Q: What is the target, and how does the starting design sit on it?

A: The target is a tRNA(adenine(34)) deaminase from ecological metagenomes, possibly just one domain. The binder is a 125-residue nanobody, and the models find no convincing placement for it at first. All structures and changes in binding here are predictions, not measurements.

Q: Here are the sequences, with residues numbered sequentially along each chain rather than by an antibody scheme.

Target: MKSKRLDDCYLYTTFEPCPMCTSAVIWAKMKGIVFGANMNDETEQCPQRIKIRCFNIIKKGTPKLELYSNFMRKECKELLKLCR

Starting nanobody: QVQLVESGGGLVQAGGSLRLSCAASGRTDDIYAMGWFRQAPGKEREFVAAIDDLYDNTYYADSVKGRFTISRDNAKNTVYLQMNSLKPEDTAVYYCAAQDDVDYGSYGEGDFDYWGQGTQVTVSS

Computed backbone of the complex, before any changes:
């Protein structure tokens, strides 16, 4: 793919993106991120491996991103119980 | 855990100014936004102002726009509320609050996870 941009696209994810995924969004120049459960909703079955909040990465990146949380948070939290 | 400590409240004459401070401690890297609420006697707690840690976006209740300014120290973990042109109706207990969850455009009382003890602001005629 020759295009390095997804500038009209949003990443939708059930769990707050880790630093790797957040950085990928920034490099792809996506418009924003929407997530349901945040890092503090982690479970023993579905832990966050790198405890850096995604907004702490986004604020240091370019271009600026839109960021939305709590999208269906109850439903997303229930899915975290299903991780192995 | 996040702990919030307010300071700077007091008595001031109408038309005067006062600056509130809120210092956060504990897991402060979890704080997405900080803000202020107030509760006058016999009234419900109401939103006053907030500032986020993403791009320092600020939000104000209509009743305080143009008179109050929220800001954050670059060293972070401390938020200020500069209150100018104070009126007797600004008399209230002012509470610092912090949000560890991103909920763009939603600054209701239930959207804040951590609360301070409150500081009294009294504006006399």
């Amino acid at each position: 793919m020759k295009s390095k941009r997804l500038d009209d696209c949003y990443l939708y994810t059930t769990f707050e993106p880790c630093p790797m995924c957040t950085s990928a969004v920034i490099w792809a120049k996506m418009k924003g991120i929407v997530f349901g459960a945040n890092m503090n909703d982690e479970t023993e079955q579905c832990p966050q491996r790198i405890k850096i909040r995604c907004f702490n990465i986004i604020k240091k990146g370019t271009p600026k991103l839109e960021l939305y949380s709590n999208f269906m948070r109850k439903e997303c939290k229930e899915l975290l119980k299903l991780c192995r | 855990q996040v702990q919030l400590v307010e300071s700077g409240g007091g008595l001031v004459q109408a038309g005067g100014s006062l600056r509130l401070s809120c210092a956060a401690s504990g897991r402060t890297d979890d704080i997405y936004a900080m803000g202020w609420f107030r509760q006058a006697p016999g009234k419900e707690r109401e939103f006053v102002a907030a500032i986020d840690d993403l791009y320092d976006n600020t939000y104000y209740a209509d009743s305080v726009k143009g008179r109050f300014t929220i800001s954050r120290d670059n060293a972070k973990n401390t938020v200020y509320l500069q209150m100018n042109s104070l009126k007797p109706e600004d008399t209230a207990v002012y509470y610092c609050a912090a949000q560890d969850d991103v909920d763009y455009g939603s600054y209701g009382e239930g959207d804040f996870d951590y609360w301070g003890q409150g500081t009294q602001v009294t504006v006399s005629s």

Each candidate mutates the parent, meaning the best nanobody so far. With Asp30Met/Asp100Tyr, is binding tightened or loosened?

A: Tightened, by the look of the prediction, and this becomes the parent. A defined pose appears. Met30 in CDR1 rests against target Met39 and Arg53, Tyr100 in CDR3 lies against target Asn38 and Asn40, and both make backbone hydrogen bonds with that arginine. Larger, uncharged side chains may cover this patch better than aspartates, though neither mutation can be credited alone.

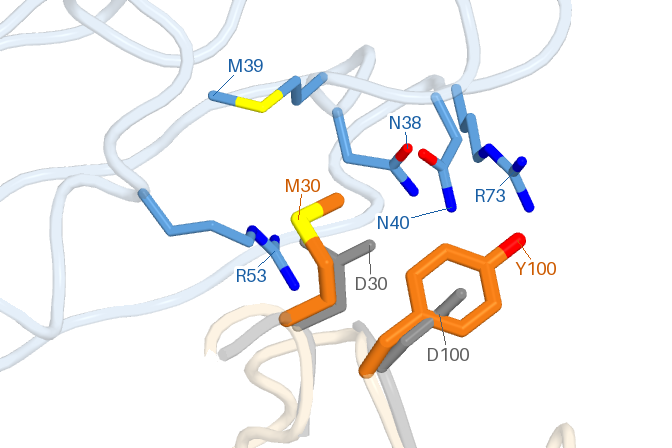
Asp30Met/Asp100Tyr near target Asn38, Met39, Asn40 and Arg53, with old side chains gray, new ones orange and target residues blue. Throughout, dashed lines are the polar contacts of just the one model drawn; some don't hold up in repeat predictions, and the text doesn't count them.

Q: What is the expected effect of Met30Gln/Asp103Trp?

A: Essentially none is expected, so the parent stays. Gln30 keeps the contacts with target Arg53 but leaves Met39. In CDR3, Trp103 leans on target Asn70 where aspartate made a hydrogen bond, and the binder's Tyr100 gains a hydrogen bond to target Asn40. These exchanges may cancel out.

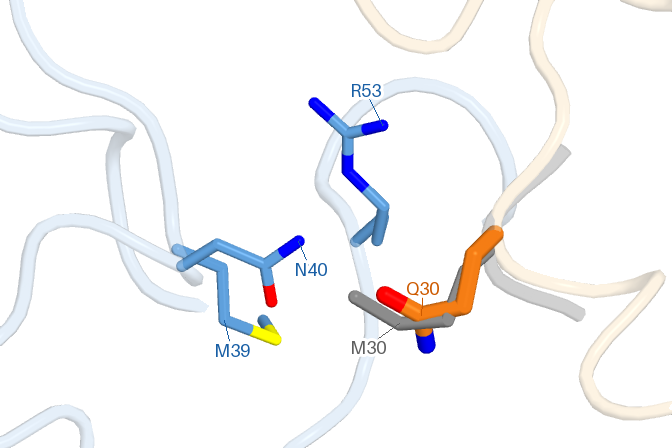
Met30Gln beside target Met39, Asn40 and Arg53.

Q: Does Met30Phe/Tyr104Gly help or hurt?

A: Neither, as modelled, and the parent is unchanged. Phe30 reproduces methionine's contacts, while Gly104 in CDR3 gives up touching target Tyr68. The binder's Asp101 and Val102 lose contacts with target Asn70 and Ser69 respectively, and Tyr100 again bonds to target Asn40. The ring at 104 seems dispensable in this combination.

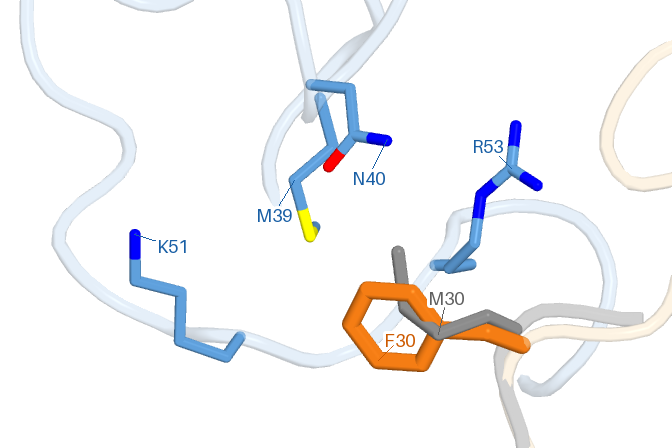
Met30Phe with target Met39, Asn40, Lys51 and Arg53.

Q: If we swap in Asp101Thr/Tyr104Leu, does the binder hold on any differently?

A: Not really; the predicted hold is as before, and we keep the parent. Leu104 still meets target Tyr68. Thr101 only grazes the surface where aspartate had a hydrogen bond to target Asn38 and a salt bridge to Arg73, and the binder's Val102 loses its backbone bond to target Ser69. The contacts don't explain why these losses cost so little.

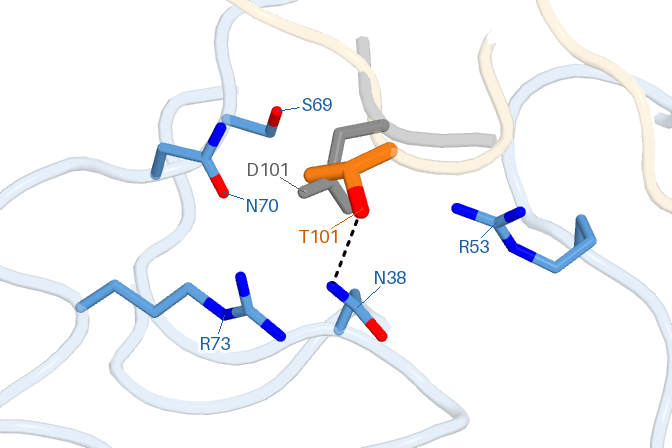
Asp101Thr among target Asn38, Arg53, Ser69, Asn70 and Arg73.

Q: Will Tyr55Trp/Tyr100Ser let the binder engage more strongly?

A: No, far less strongly in the prediction, so it is dropped. No reliable pose remains. In the parent, Tyr55 in CDR2 lies against target Lys64 and hydrogen-bonds to the Leu65 backbone, while Tyr100 covers target Asn38 and Asn40. Tryptophan changes the shape and bonding geometry, and serine removes a ring; either could be responsible.

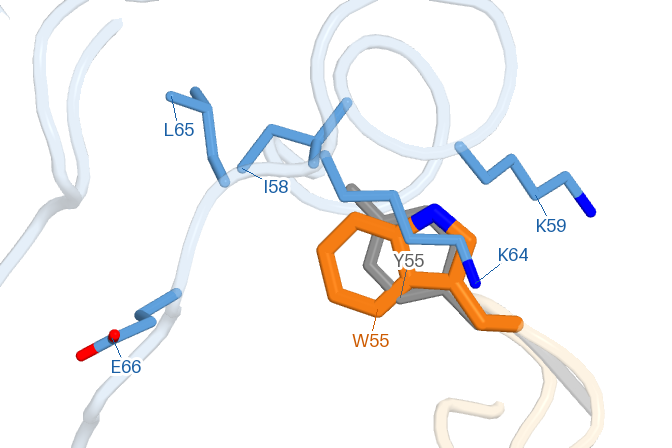
Tyr55Trp near target Ile58, Lys59, Lys64 and Leu65.

Q: Does Ile31Tyr tighten or loosen binding?

A: It tightens predicted binding and is carried forward. Old and new side chains at this CDR1 position only brush target Phe55. The binder's Met30 leaves target Met39, and Tyr100 gains the hydrogen bond to target Asn40. That bond also appears in candidates that bring no gain, so the contacts offer no clear explanation.

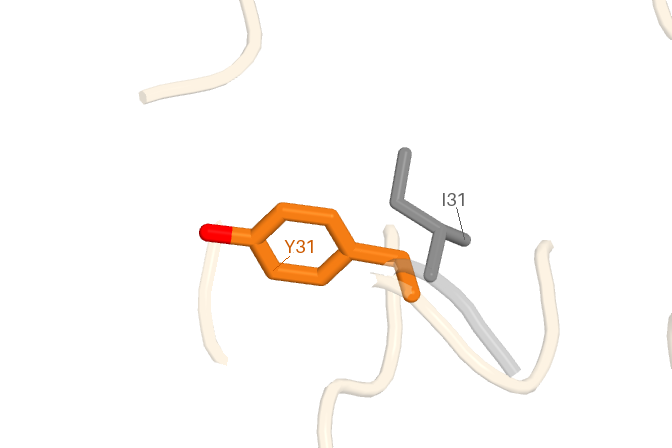
Ile31Tyr, with no target residue near enough to draw.

Q: What should we expect from Tyr100His/Val102Asp?

A: Binding is expected to diminish sharply, and the parent stands. The binder no longer settles into a dependable position. Tyr100 had touched and hydrogen-bonded to both target Asn40 and Arg53, and Val102 had met target Leu67 and bonded through its backbone to Ser69. Histidine's shorter reach or a charge beside leucine could each be costly.

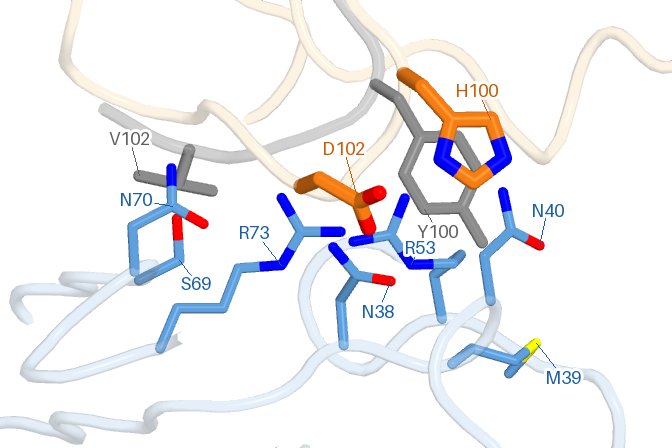
Tyr100His/Val102Asp laid onto the earlier design's pose, with target Asn38, Asn40, Arg53 and Ser69.

Q: Is Asp29Glu/Tyr32Phe a help or a hindrance?

A: A predicted help, giving us a new parent. Both CDR1 positions keep their roles: Glu29 makes a backbone hydrogen bond to target Asn56, and Phe32 sits against target Phe55. Elsewhere, the binder's Tyr104 gains a bond to the target's Leu67 backbone, and its Asp53 leaves target Phe55. A ring without a hydroxyl may suit that nonpolar neighbour, but the mutations aren't separated.

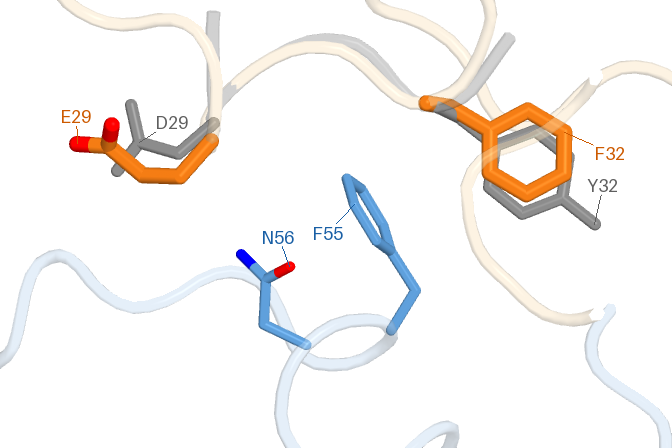
Asp29Glu/Tyr32Phe beside target Phe55 and Asn56.

Q: Does the hold change with Asp101Gln/Val102Thr?

A: Yes, the modelled binder loses some hold, so neither is kept. Gln101 retains the hydrogen bond to target Asn38 but cannot form the salt bridge to Arg73. Thr102 adds a bond to target Ser69 but leaves Leu67, as does the binder's Tyr104. New hydrogen bonds, including those from Asp103 to target Ser69 and Asn70, apparently don't compensate. Since threonine at 101 was tolerated earlier, the lost charge is a doubtful sole cause.

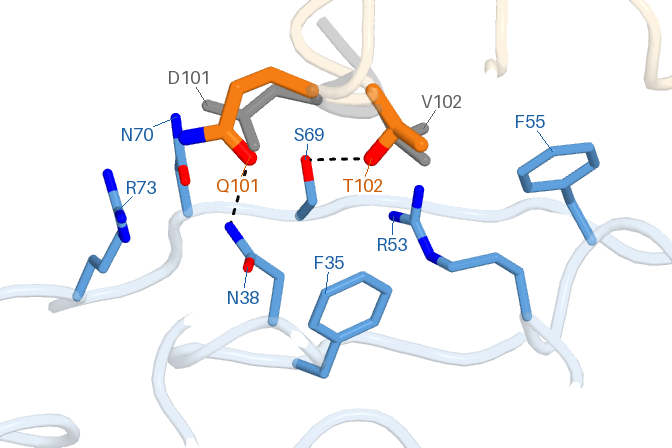
Asp101Gln/Val102Thr near target Asn38, Arg53, Ser69, Asn70 and Arg73.

Q: Will Leu54Ile/Val102Thr make it engage more strongly?

A: No, less strongly, the models suggest, and the parent remains. Leu54 in CDR2 nestles among target Phe55, Ile58, Lys59 and Leu67; isoleucine, branched differently, misses Phe55. Thr102 and Tyr104 again lose target Leu67, and Asp101 switches its salt bridge from target Arg73 to Arg53. Both candidates carrying Val102Thr fall back, which casts suspicion on it without isolating it.

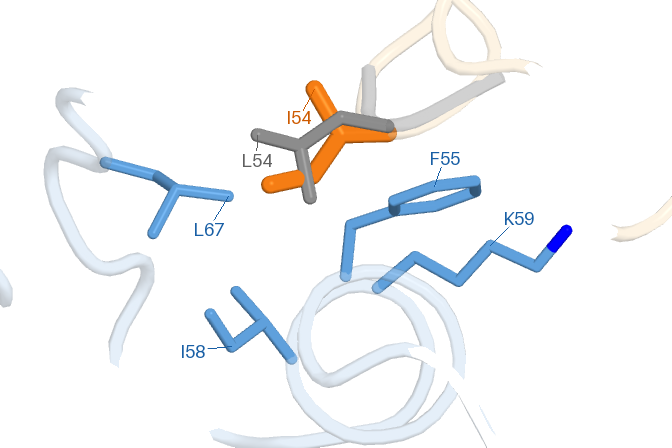
Leu54Ile among target Phe55, Ile58, Lys59 and Leu67.

Q: With Phe32Leu/Tyr55Phe, is binding tighter or looser?

A: Much looser, going by the prediction, so it is set aside. The placement becomes uncertain. Leucine removes the aromatic ring that met target Phe55, and phenylalanine at binder position 55 lacks the hydroxyl to bond with the target's Leu65 backbone. Either loss might matter.

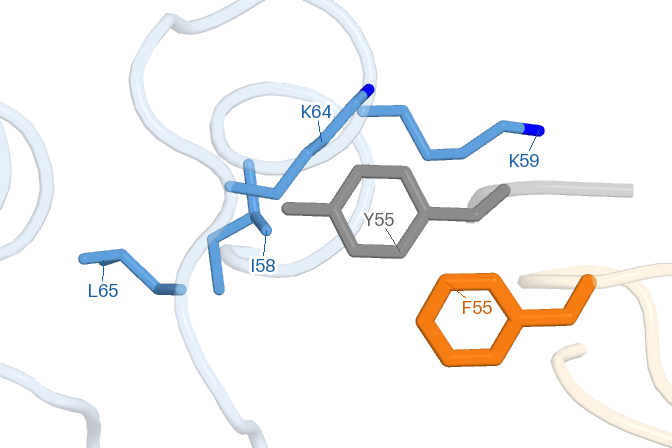
Tyr55Phe near target Ile58, Lys59, Lys64 and Leu65.

Q: What effect is expected of Met30Thr/Tyr55Ile?

A: A large drop in binding is expected, and the parent is retained. No trustworthy pose emerges. Threonine shortens the side chain lying against target Arg53, while isoleucine removes both the ring beside target Lys64 and the hydroxyl directed at Leu65. Position 30 has tolerated other changes, so the binder's Tyr55 is the likelier culprit, though it is never changed alone.

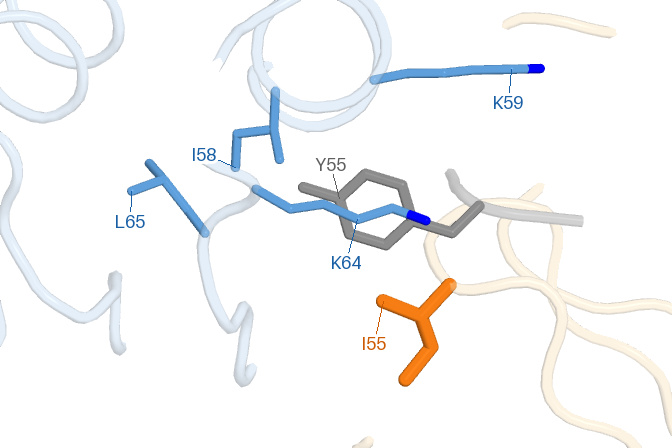
Tyr55Ile with target Ile58, Lys59, Lys64 and Leu65.

Q: Does Gln99Met/Phe112Tyr help or hurt?

A: It helps in the models and becomes the parent. Neither CDR3 position had a lasting contact, and Met99 still has none. Tyr112, however, lies against target Asn38 and Asn40 and hydrogen-bonds to Asp41 and the Asn40 backbone, making its hydroxyl a plausible source of the gain. The loop's other contacts shift too: Asp101 trades target Arg73 for Arg53, Asp103 bonds to target Asn70, and Val102 and Tyr104 lose their contacts with target Leu67.

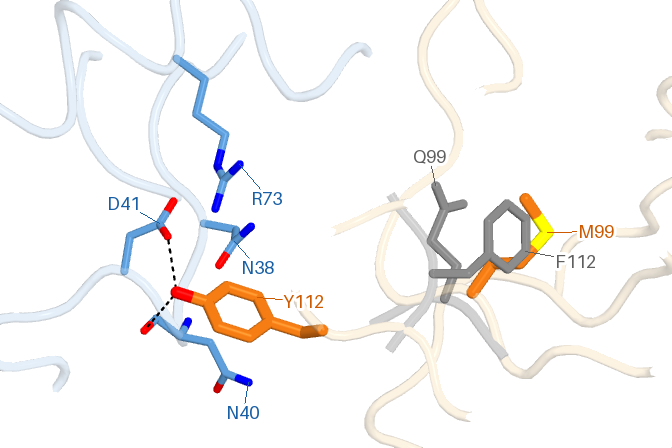
Gln99Met/Phe112Tyr, with the old binder laid onto the new pose, near target Asn38, Asn40, Asp41 and Arg73.

Q: If we swap in Asp52Glu, does it hold on any differently?

A: Yes, its predicted hold weakens, so Asp52 stays. Neither side chain at this CDR2 position steadily touches the target, so the effect looks indirect. The binder's Leu54 loses target Phe55, Tyr112 loses target Asn38 and the Asn40 backbone bond, and Asp101 comes close to the like-charged target Glu16. The longer side chain may disturb how the loops sit.

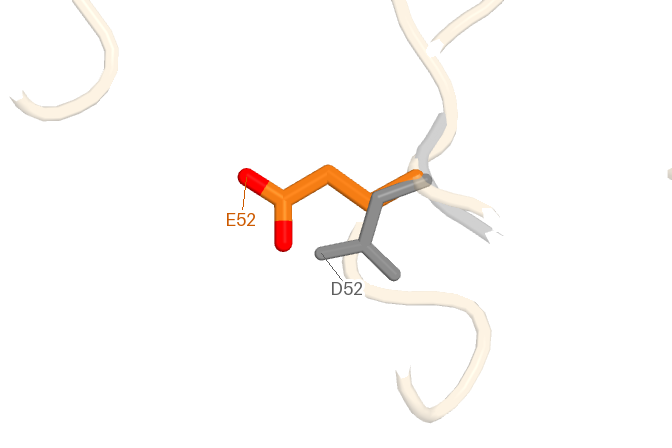
Asp52Glu, with no target residue within drawing range.

Q: Will Tyr100Asp/Asp111Leu strengthen engagement?

A: No, computed engagement is far weaker, and both are discarded. The models cannot place the binder with confidence. Aspartate at 100 removes the ring spanning target Asn38, Asn40 and Arg53, while leucine at 111, also in CDR3, removes a salt bridge to target Arg73.

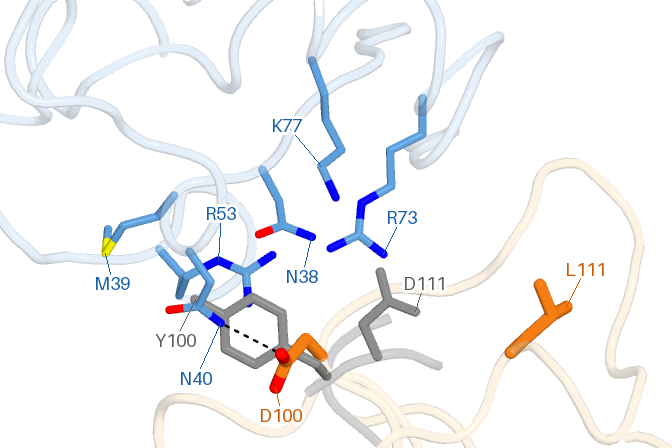
Tyr100Asp/Asp111Leu near target Asn38, Asn40, Arg53, Arg73 and Lys77.

Q: With Asp111Leu alone, is binding tightened or loosened?

A: Loosened, by the look of the model, so the parent keeps Asp111. Leucine finds no steady contact to replace the salt bridge to target Arg73, and the binder's Asp103 no longer rests against target Asn70. The charge pair probably contributes. A pose survives here, so the previous candidate's deeper fall points to Tyr100Asp.

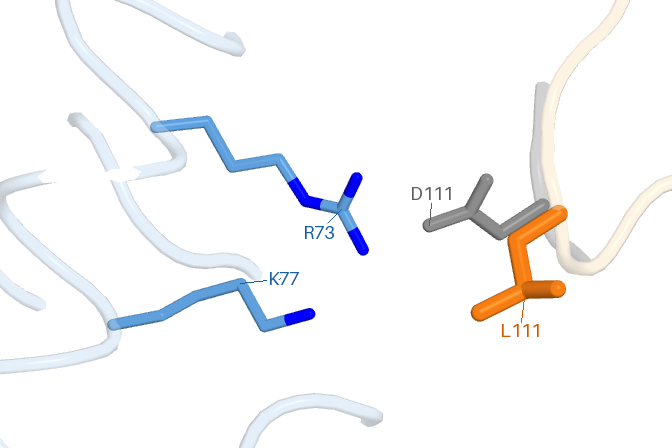
Asp111Leu beside target Arg73 and Lys77.

Q: What is the expected effect of Asn57Arg/Gly110Glu?

A: It is expected to diminish binding greatly, and is not adopted. Neither position had a steady contact; Arg57 in CDR2 now just skims target Leu67, and Glu110 in CDR3 makes none. The binder's Leu54 loses target Phe55, and Asp103 moves from target Asn70 to Tyr68 and Ser69. Replacing a flexible glycine may reshape CDR3, but the contacts don't account for so large a drop.

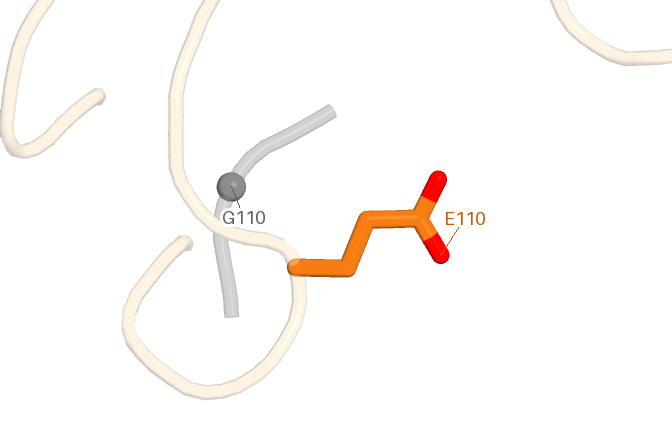
Gly110Glu, with the old binder laid onto the new pose and no target residue close enough to draw.

Q: Does Leu54Gln help or hurt?

A: It hurts predicted binding badly, and Leu54 stays. This mutation alone leaves the binder without a credible pose. Leucine had fitted among target Phe55, Ile58, Lys59 and Leu67, and a polar amide is probably a poor match for that largely hydrophobic patch.

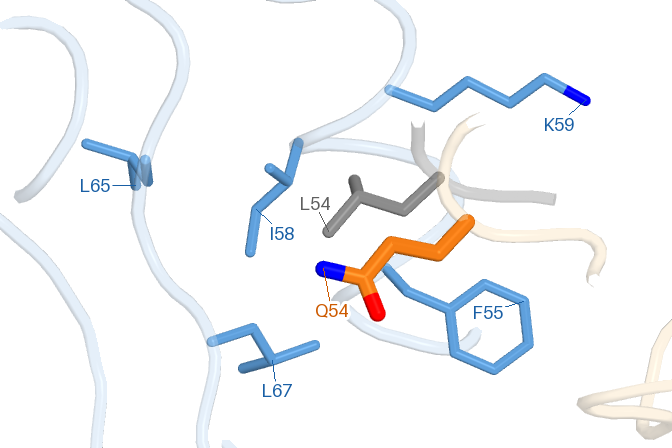
Leu54Gln among target Phe55, Ile58, Lys59, Leu65 and Leu67.

Q: Which design is best overall?

A: The one carrying Asp29Glu/Asp30Met/Ile31Tyr/Tyr32Phe/Gln99Met/Asp100Tyr/Phe112Tyr. It is predicted to bind far better than the start, with a confidently modelled interface.

Its sequence: QVQLVESGGGLVQAGGSLRLSCAASGRTEMYFAMGWFRQAPGKEREFVAAIDDLYDNTYYADSVKGRFTISRDNAKNTVYLQMNSLKPEDTAVYYCAAMYDVDYGSYGEGDYDYWGQGTQVTVSS

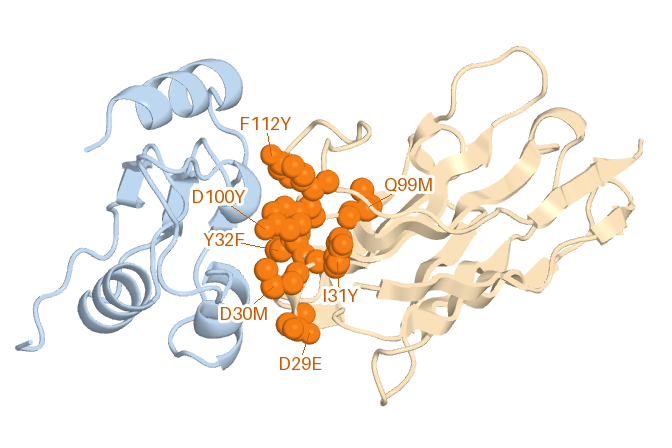
The final complex, with the target pale blue, the binder pale orange and side chains that differ from the start as orange spheres.

Q: What does this target want from a binder?

A: The predictions favor hydrophobic cover around target Phe55, Ile58 and Leu67, supplied by leucine at binder position 54, with phenylalanine at 32 also meeting target Phe55. They favor tyrosines where a ring can lie against the surface and a hydroxyl can find a partner: binder position 55 at target Lys64 and Leu65, and positions 100 and 112 around target Asn38, Asn40 and Asp41. Aspartate at 111 suits target Arg73, and the binder's Asp53 and Asp101 pair with target Lys59 and Arg53, though the charge at 101 looks less essential.

Binder positions 29 and 30 make backbone hydrogen bonds, and 30, 103 and 104 appear more forgiving, albeit in paired mutations. The predictions argue against a polar residue at 54, removing the charge at 111 or lengthening Asp52. Less certainly, since these changes come in pairs, they discourage replacing Tyr55 or Tyr100, making 102 polar, or putting Arg57 and Glu110 together.